# Side-chain swaps in a minibinder against acyl-CoA thioesterase

An arginine with aspartates close by on either side marks the site on the target, acyl-CoA thioesterase. A 71-residue minibinder pairs one of its strands with this stretch and rests a helix nearby. All structures and binding outcomes here are computed, not measured.

Target: MTLREQEIQRRTELSVTRVTKAVFPSTTNHHNTLFGGTALAWMDEVSFIAATRFCRLPLVTVSTDRIDFNHPIAAGSIVELVGRVVKVGNTSLKVEVEVFVESMSCDGREKAIHGLFSFVAIDDDKRPVPVLPGFAT

Starting binder: GKDLSHVRVVANLNKDGTPKSYLVFTKDLEFVGRLTPREFNYFLSDNRPKTLRMKYVEGDLTEDEARAVLR

Backbone model:
Amino acid sequence: MTLREQEIQRRTELSVTRVTKAVFPSTTNHHNTLFGGTALAWMDEVSFIAATRFCRLPLVTVSTDRIDFNHPIAAGSIVELVGRVVKVGNTSLKVEVEVFVESMSCDGREKAIHGLFSFVAIDDDKRPVPVLPGFAT
Amino acid sequence: GKDLSHVRVVANLNKDGTPKSYLVFTKDLEFVGRLTPREFNYFLSDNRPKTLRMKYVEGDLTEDEARAVLR
Repeated sequence: MTLREQEIQRRTELSVTRVTKAVFPSTTNHHNTLFGGTALAWMDEVSFIAATRFCRLPLVTVSTDRIDFNHPIAAGSIVELVGRVVKVGNTSLKVEVEVFVESMSCDGREKAIHGLFSFVAIDDDKRPVPVLPGFAT
Repeated sequence: GKDLSHVRVVANLNKDGTPKSYLVFTKDLEFVGRLTPREFNYFLSDNRPKTLRMKYVEGDLTEDEARAVLR
């Protein structure tokens, strides 16, 4: 394992971001389920936090890929969002966000939403910079 | 009719990085509409696509420019 790979592993473990939320009626649509746009905003925030914890550089979001809305999330549910860096390029990061719904009747949970968020690290002129300065690819 | 179960989107961003508008396409790149952020939130709730892919671009892209970004 290279020094770069070791640093990636270390930072990935330290940057995992978990947020727990209750789904209130104010965030639900006319079917009494969480608004898709609200879920997307929460996932974007969690992914940005995980990416920032990983690299400590200014970041811009460049894409969101394959957000899977497997099933609706009912009002009154408890959800956990988990963001984790899953790919590290030279100037880019990819963060996976999973949204889990806690079961009301048992100890289980289900993954309701999954998505990938891609970021690019930038300097003051908004030019791409390496996410791990001093660890050349 | 248009199949909205899988959508592809270009988010036009203001200079501060906040969304200004969203150009929404089908998976086959048929244009669905240009939406404000509020309209996009309702679009996702009303149509409940199974998957969404999005690119973020600073500026005010035309329909054709947005389609090219998605290719």

Each mutant is compared with the baseline, the best design so far. Swapped residues always belong to the binder, and the residues they touch belong to the target.

## R48W, L52Q, Y56F

R48 rests on target P72. L52 pairs backbones with R66 and I67 and packs against I67. Y56 contacts T61 through T64, hydrogen-bonding to T64. Is this mutant predicted to bind less or more avidly than the baseline?

Result: Less avidly. No reliable pose emerges. Losing leucine's nonpolar surface or tyrosine's hydroxyl could matter, but the swaps cannot be separated.

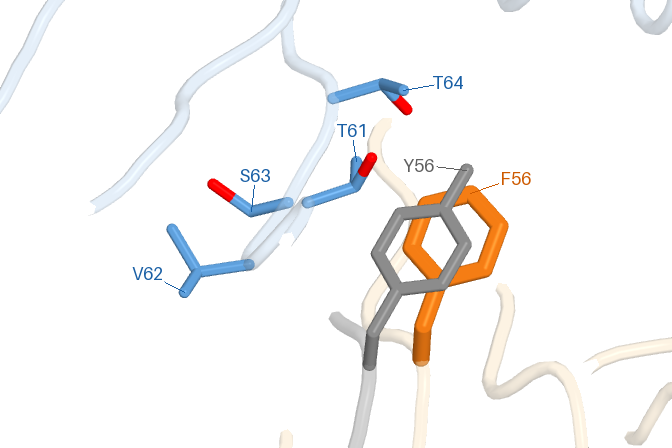
Y56F beside target T61 to T64, with the old side chain gray, the new one orange and target residues blue. Only one of the repeated predictions is pictured each time, with dashes for its possible hydrogen bonds; a bond that most other predictions lack is treated as absent in the text.

## K50Y, M54L, K55N

K50 and M54 make backbone hydrogen bonds with target F69 and T64, respectively, while K55 grazes V62 and S63. Does predicted binding go up, go down or stay flat?

Result: Up, and this becomes the baseline. Y50 adds packing on F69, L54 packs against L40 and T64, and N55 remains peripheral. Extra nonpolar contact may help, though no single swap can claim the gain.

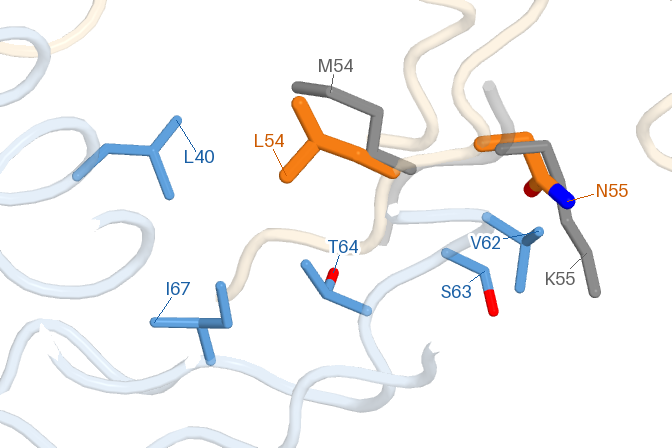
M54L and K55N with target L40, V62, S63, T64 and I67.

## L44Q, R48K, L52Q

L44 lies against target G36, and R48 now just brushes F69. L52 packs on F69 and pairs backbones with I67. Is modelled binding tightened or loosened?

Result: Loosened greatly, by the look of it. The model cannot place the binder confidently. Putting polar amides where two leucines met nonpolar surface is a plausible cause.

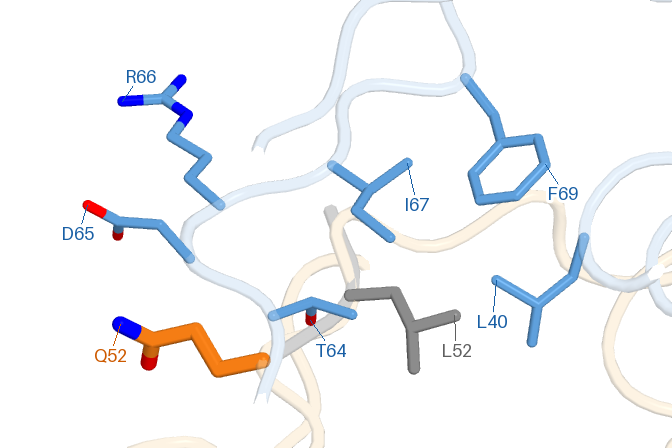
L52Q, overlaid on the baseline pose, with target L40, T64 to I67 and F69.

## L52V, R53A, E58S

L52 touches target I67 and F69. R53 lies against D65 and R66, forming a salt bridge with D65, and E58 skims K126. Do these swaps improve predicted binding?

Result: No, it is far worse, with no dependable pose. Valine may be too short for leucine's role, and alanine cannot form a salt bridge.

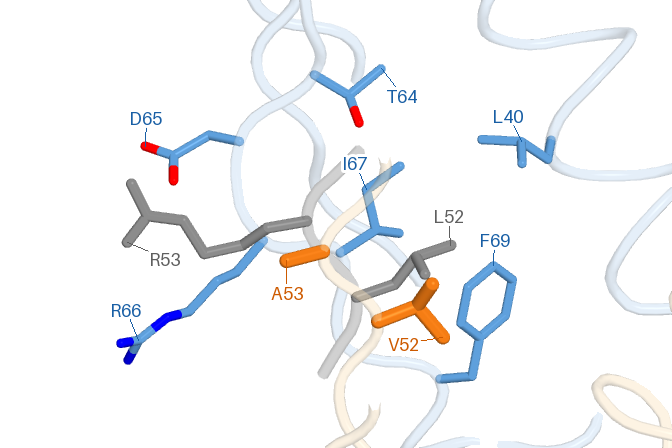
L52V and R53A with target L40, T64 to I67 and F69.

## N41T, L44Q, S45Q

On the binder's helix, N41 packs against target F35 and G37 and hydrogen-bonds to the G37 and T38 backbone. L44 covers G36, and S45 bonds to N29 and G36. Should we expect less or more avid binding?

Result: Much less avid. The pose is uncertain. The target's glycines allow a close approach, which probably depends on the shapes and hydrogen bonds these swaps alter.

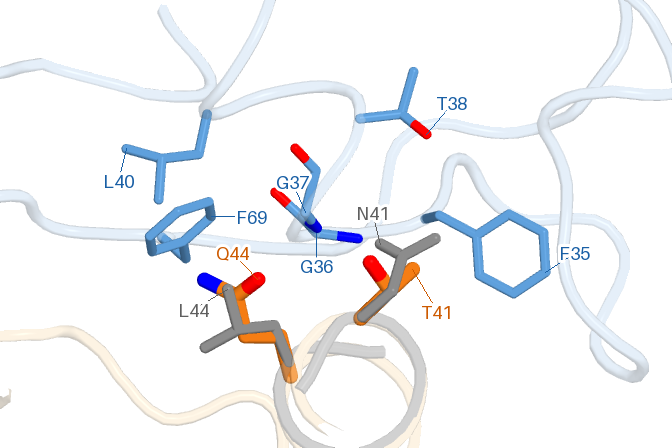
N41T and L44Q, overlaid on the baseline pose, with target F35 to T38, L40 and F69.

## R53E, L54M, Y56K

R53 forms a salt bridge with target D65, L54 packs on L40 and T64, and Y56 lies along T61 through T64. Up, down or flat for predicted binding?

Result: Up, and all three swaps carry forward. E53 forms a salt bridge with R66, the restored M54 pairs backbones with D65, and K56 reaches the carboxylates of D44 and D65. Better charge matching is a likely reason.

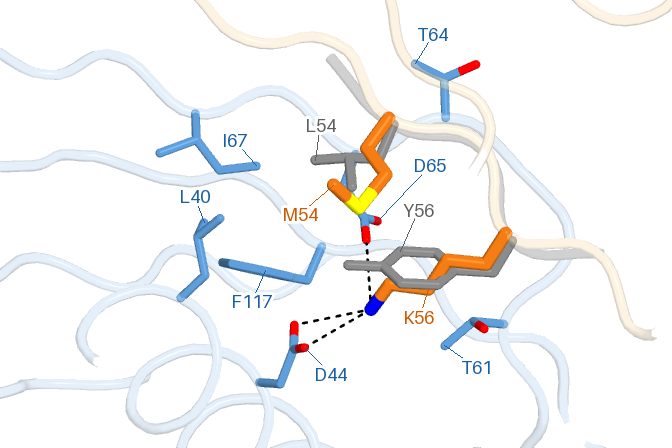
Y56K and L54M with target L40, D44, T61, T64, D65, I67 and F117.

## H6Y, R48K, E53D

H6 grazes target R66, and R48 again rests on P72. E53 packs on T64 and pairs its charge with R66. Does the modelled grip tighten or loosen?

Result: It appears to loosen. Y6 hydrogen-bonds to R66 and D53 keeps the salt bridge, but K48 finds no lasting partner and binder L52 leaves target L40. The lost packing may outweigh the new bond.

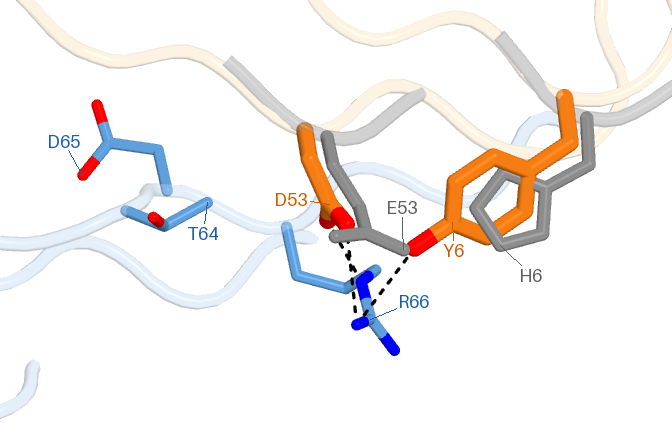
E53D and H6Y with target T64, D65 and R66.

## G1D, N55R, K56R

G1 has no regular partner, N55 hydrogen-bonds to target T64, and K56 pairs with D44 and D65. Is this mutant predicted to bind better?

Result: No, it binds worse. D1 stays free, and R55 shifts to S63. R56 keeps D44 and touches T61 and T64, but loses D65. Arginine's broad tip may fit between the aspartates less well than lysine's, though the N55 swap could also be responsible.

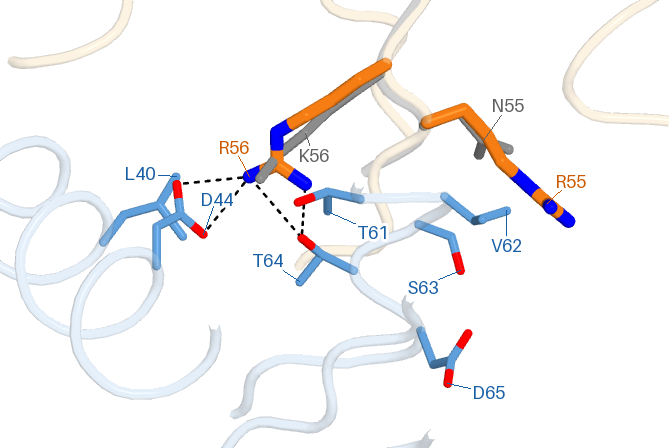
K56R and N55R with target L40, D44 and T61 to D65.

## E53R

E53 lies on target T64 and forms a salt bridge with R66. With arginine here, is predicted binding less or more avid?

Result: Far less avid. R53 only skims T64, D65 and R66, and contacts with H30, P72 and L40 disappear elsewhere. Repulsion from R66 is plausible. Earlier baselines paired R53 with D65, but binder K56 now holds that partner, so the cost probably depends on context.

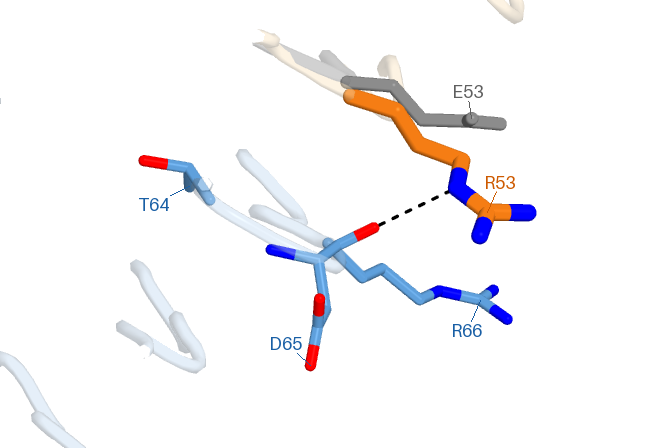
E53R with target T64, D65 and R66.

## L44A, T51S, L52D

L44 covers target G36, and T51 packs on R66 and hydrogen-bonds to D68. L52 nestles among L40, I67 and F69. Is computed binding up, down or flat?

Result: Sharply down, with no trustworthy pose. Burying aspartate's charge in a hydrophobic patch is probably costly, and the smaller side chains at 44 and 51 may add to the loss.

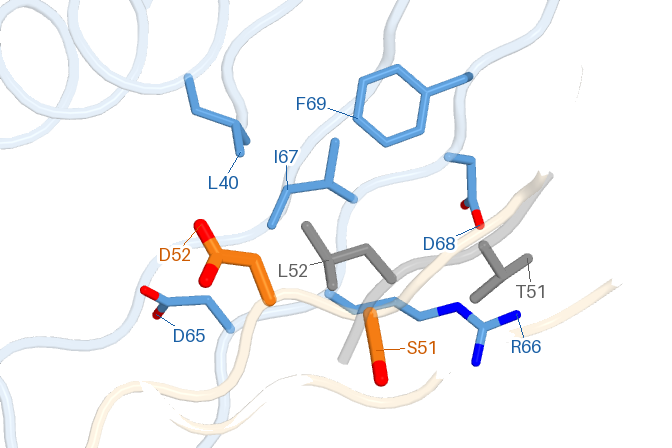
L52D and T51S, overlaid on the baseline pose, with target L40 and D65 to F69.

## Y50K

Y50 now holds target F69 only through a backbone hydrogen bond. Does lysine tighten or loosen predicted binding?

Result: It seems to tighten it greatly, and this becomes the baseline. K50 keeps the same backbone bond, while the binder's D46 hydrogen bond to target H30 and its E53 salt bridge to R66 disappear. These contacts do not explain the gain.

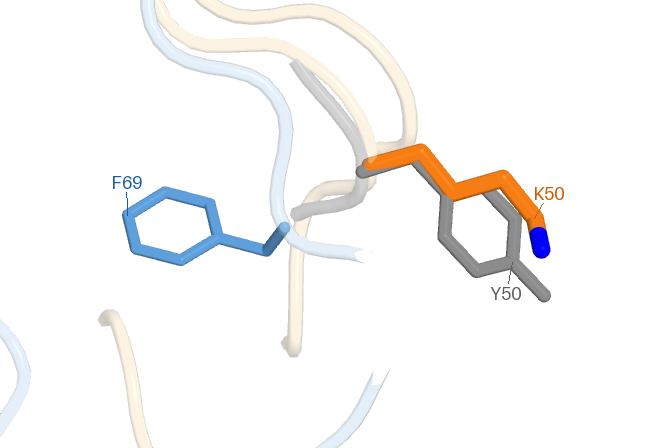
Y50K beside target F69.

## Y42S

Y42, on the binder's helix, packs against the rings of target H30 and F35. Does serine improve predicted binding?

Result: No, it stays about the same, and the baseline keeps Y42. S42 makes no lasting contact, and contacts with target N29 and L40 also lapse. The ring packing apparently contributes little overall.

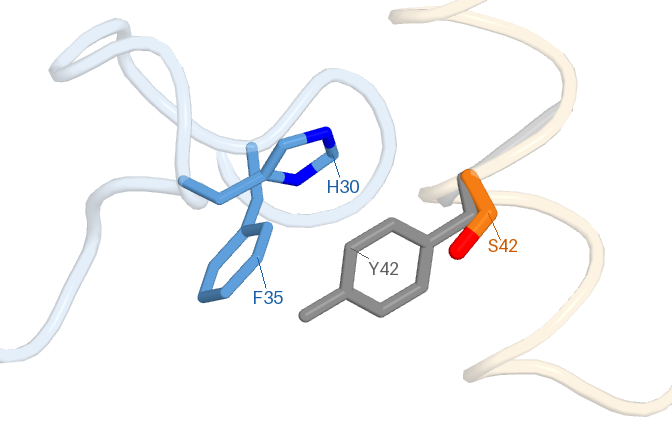
Y42S with target H30 and F35.

## T51S, L52A, N55R

T51 touches target R66 and D68, L52 packs among L40, I67 and F69, and N55 bonds to T64. Is less or more avid binding predicted?

Result: Much less avid. S51 bonds to R66, and R55 moves to V62 and S63. A52 keeps its backbone bond to I67 but loses the hydrophobic packing, suggesting that strand pairing cannot replace it, although the other swaps may share the blame.

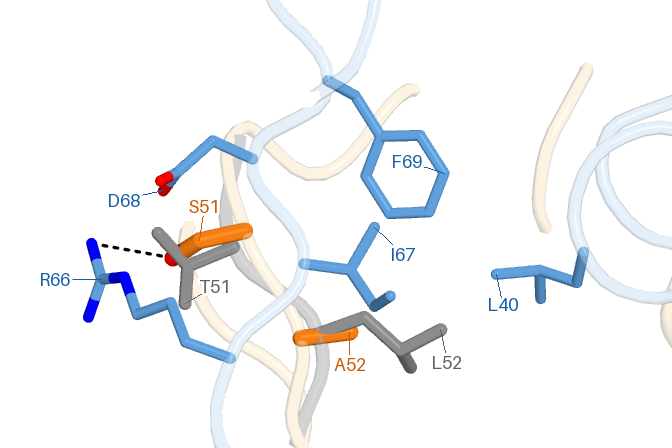
L52A and T51S with target L40 and R66 to F69.

## K56E

K56 forms salt bridges with target D44 and D65. Does glutamate send predicted binding up, down or nowhere?

Result: Far down, and the binder has no convincing placement. This lone swap puts a negative charge beside two aspartates, probably turning attraction into repulsion.

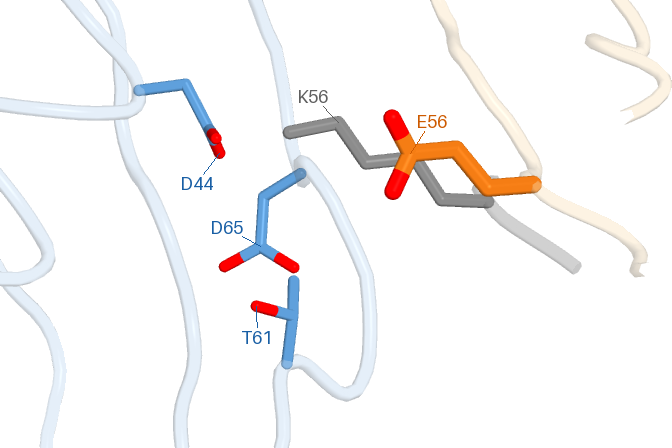
K56E with target D44, T61 and D65.

## F40M, E53H, M54I

Binder F40 brushes target L40, E53 rests on T64, and M54 pairs backbones with D65. Is binding tightened or loosened in the model?

Result: Loosened considerably, it seems. M40 has no regular contact, H53 packs on T64 and R66, and I54 keeps the backbone bond. These small changes hardly explain the drop, though removing a negative charge near R66 may contribute.

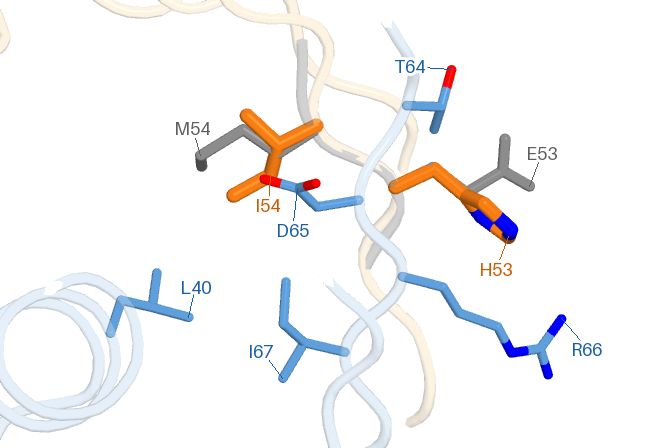
M54I and E53H with target L40 and T64 to I67.

## N41F, Y42E, M54I

N41 packs on target F35 and hydrogen-bonds to the G37 backbone. Y42 touches H30 and F35, and M54 pairs with D65. Is the mutant expected to bind better?

Result: No, far worse. F41 packs on G37 without a hydrogen bond, E42 has no steady partner, and I54 keeps its backbone pairing. Binder E53 regains R66, but K56 loses D44 and L52 loses L40. The missing N41 bond or isoleucine's branched shape could be responsible, though neither is tested alone.

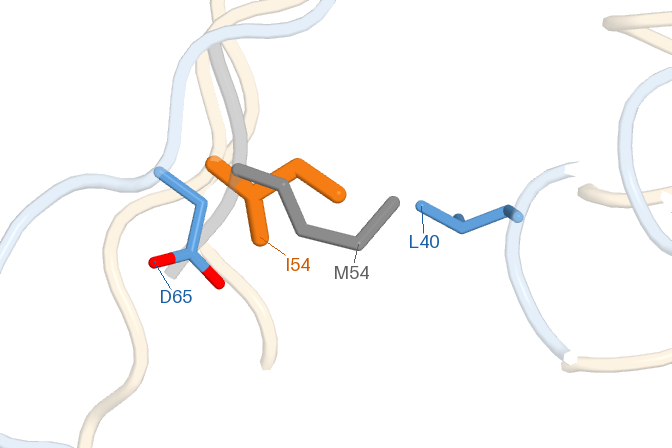
M54I with target L40 and D65.

## What this target wants

The best design comes from the Y50K mutant and differs from the start by R53E, K55N and Y56K. It is predicted to bind far better than the start, with a confidently modelled interface.

Final binder: GKDLSHVRVVANLNKDGTPKSYLVFTKDLEFVGRLTPREFNYFLSDNRPKTLEMNKVEGDLTEDEARAVLR

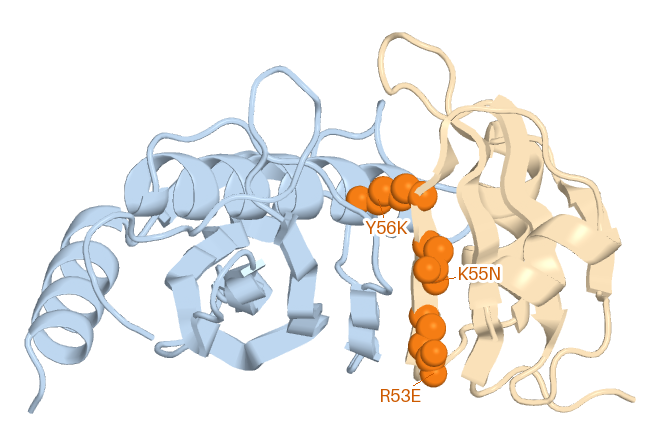
The final complex, with the target pale blue, the binder pale orange and side chains that differ from the start as orange spheres.

The predictions favor backbone pairing with target D65, I67 and F69, supported by suitable side chains. Binder position 52 appears to need leucine's nonpolar bulk against L40, I67 and F69: every mutant with a smaller or polar residue there fares worse, though always alongside other swaps. Single swaps favor lysine over glutamate at 56, facing D44 and D65, glutamate over arginine at 53, near R66, and lysine over tyrosine at 50.

On more tentative evidence, the predictions favor keeping the binder's N41 and L44 against the target's glycines, R48 on P72, T51 by D68 and N55 by T64, and avoiding isoleucine at 54. Position 42 tolerates serine. The main things to avoid are like charges facing each other, a weakened hydrophobic anchor and a disturbed fit over the glycines.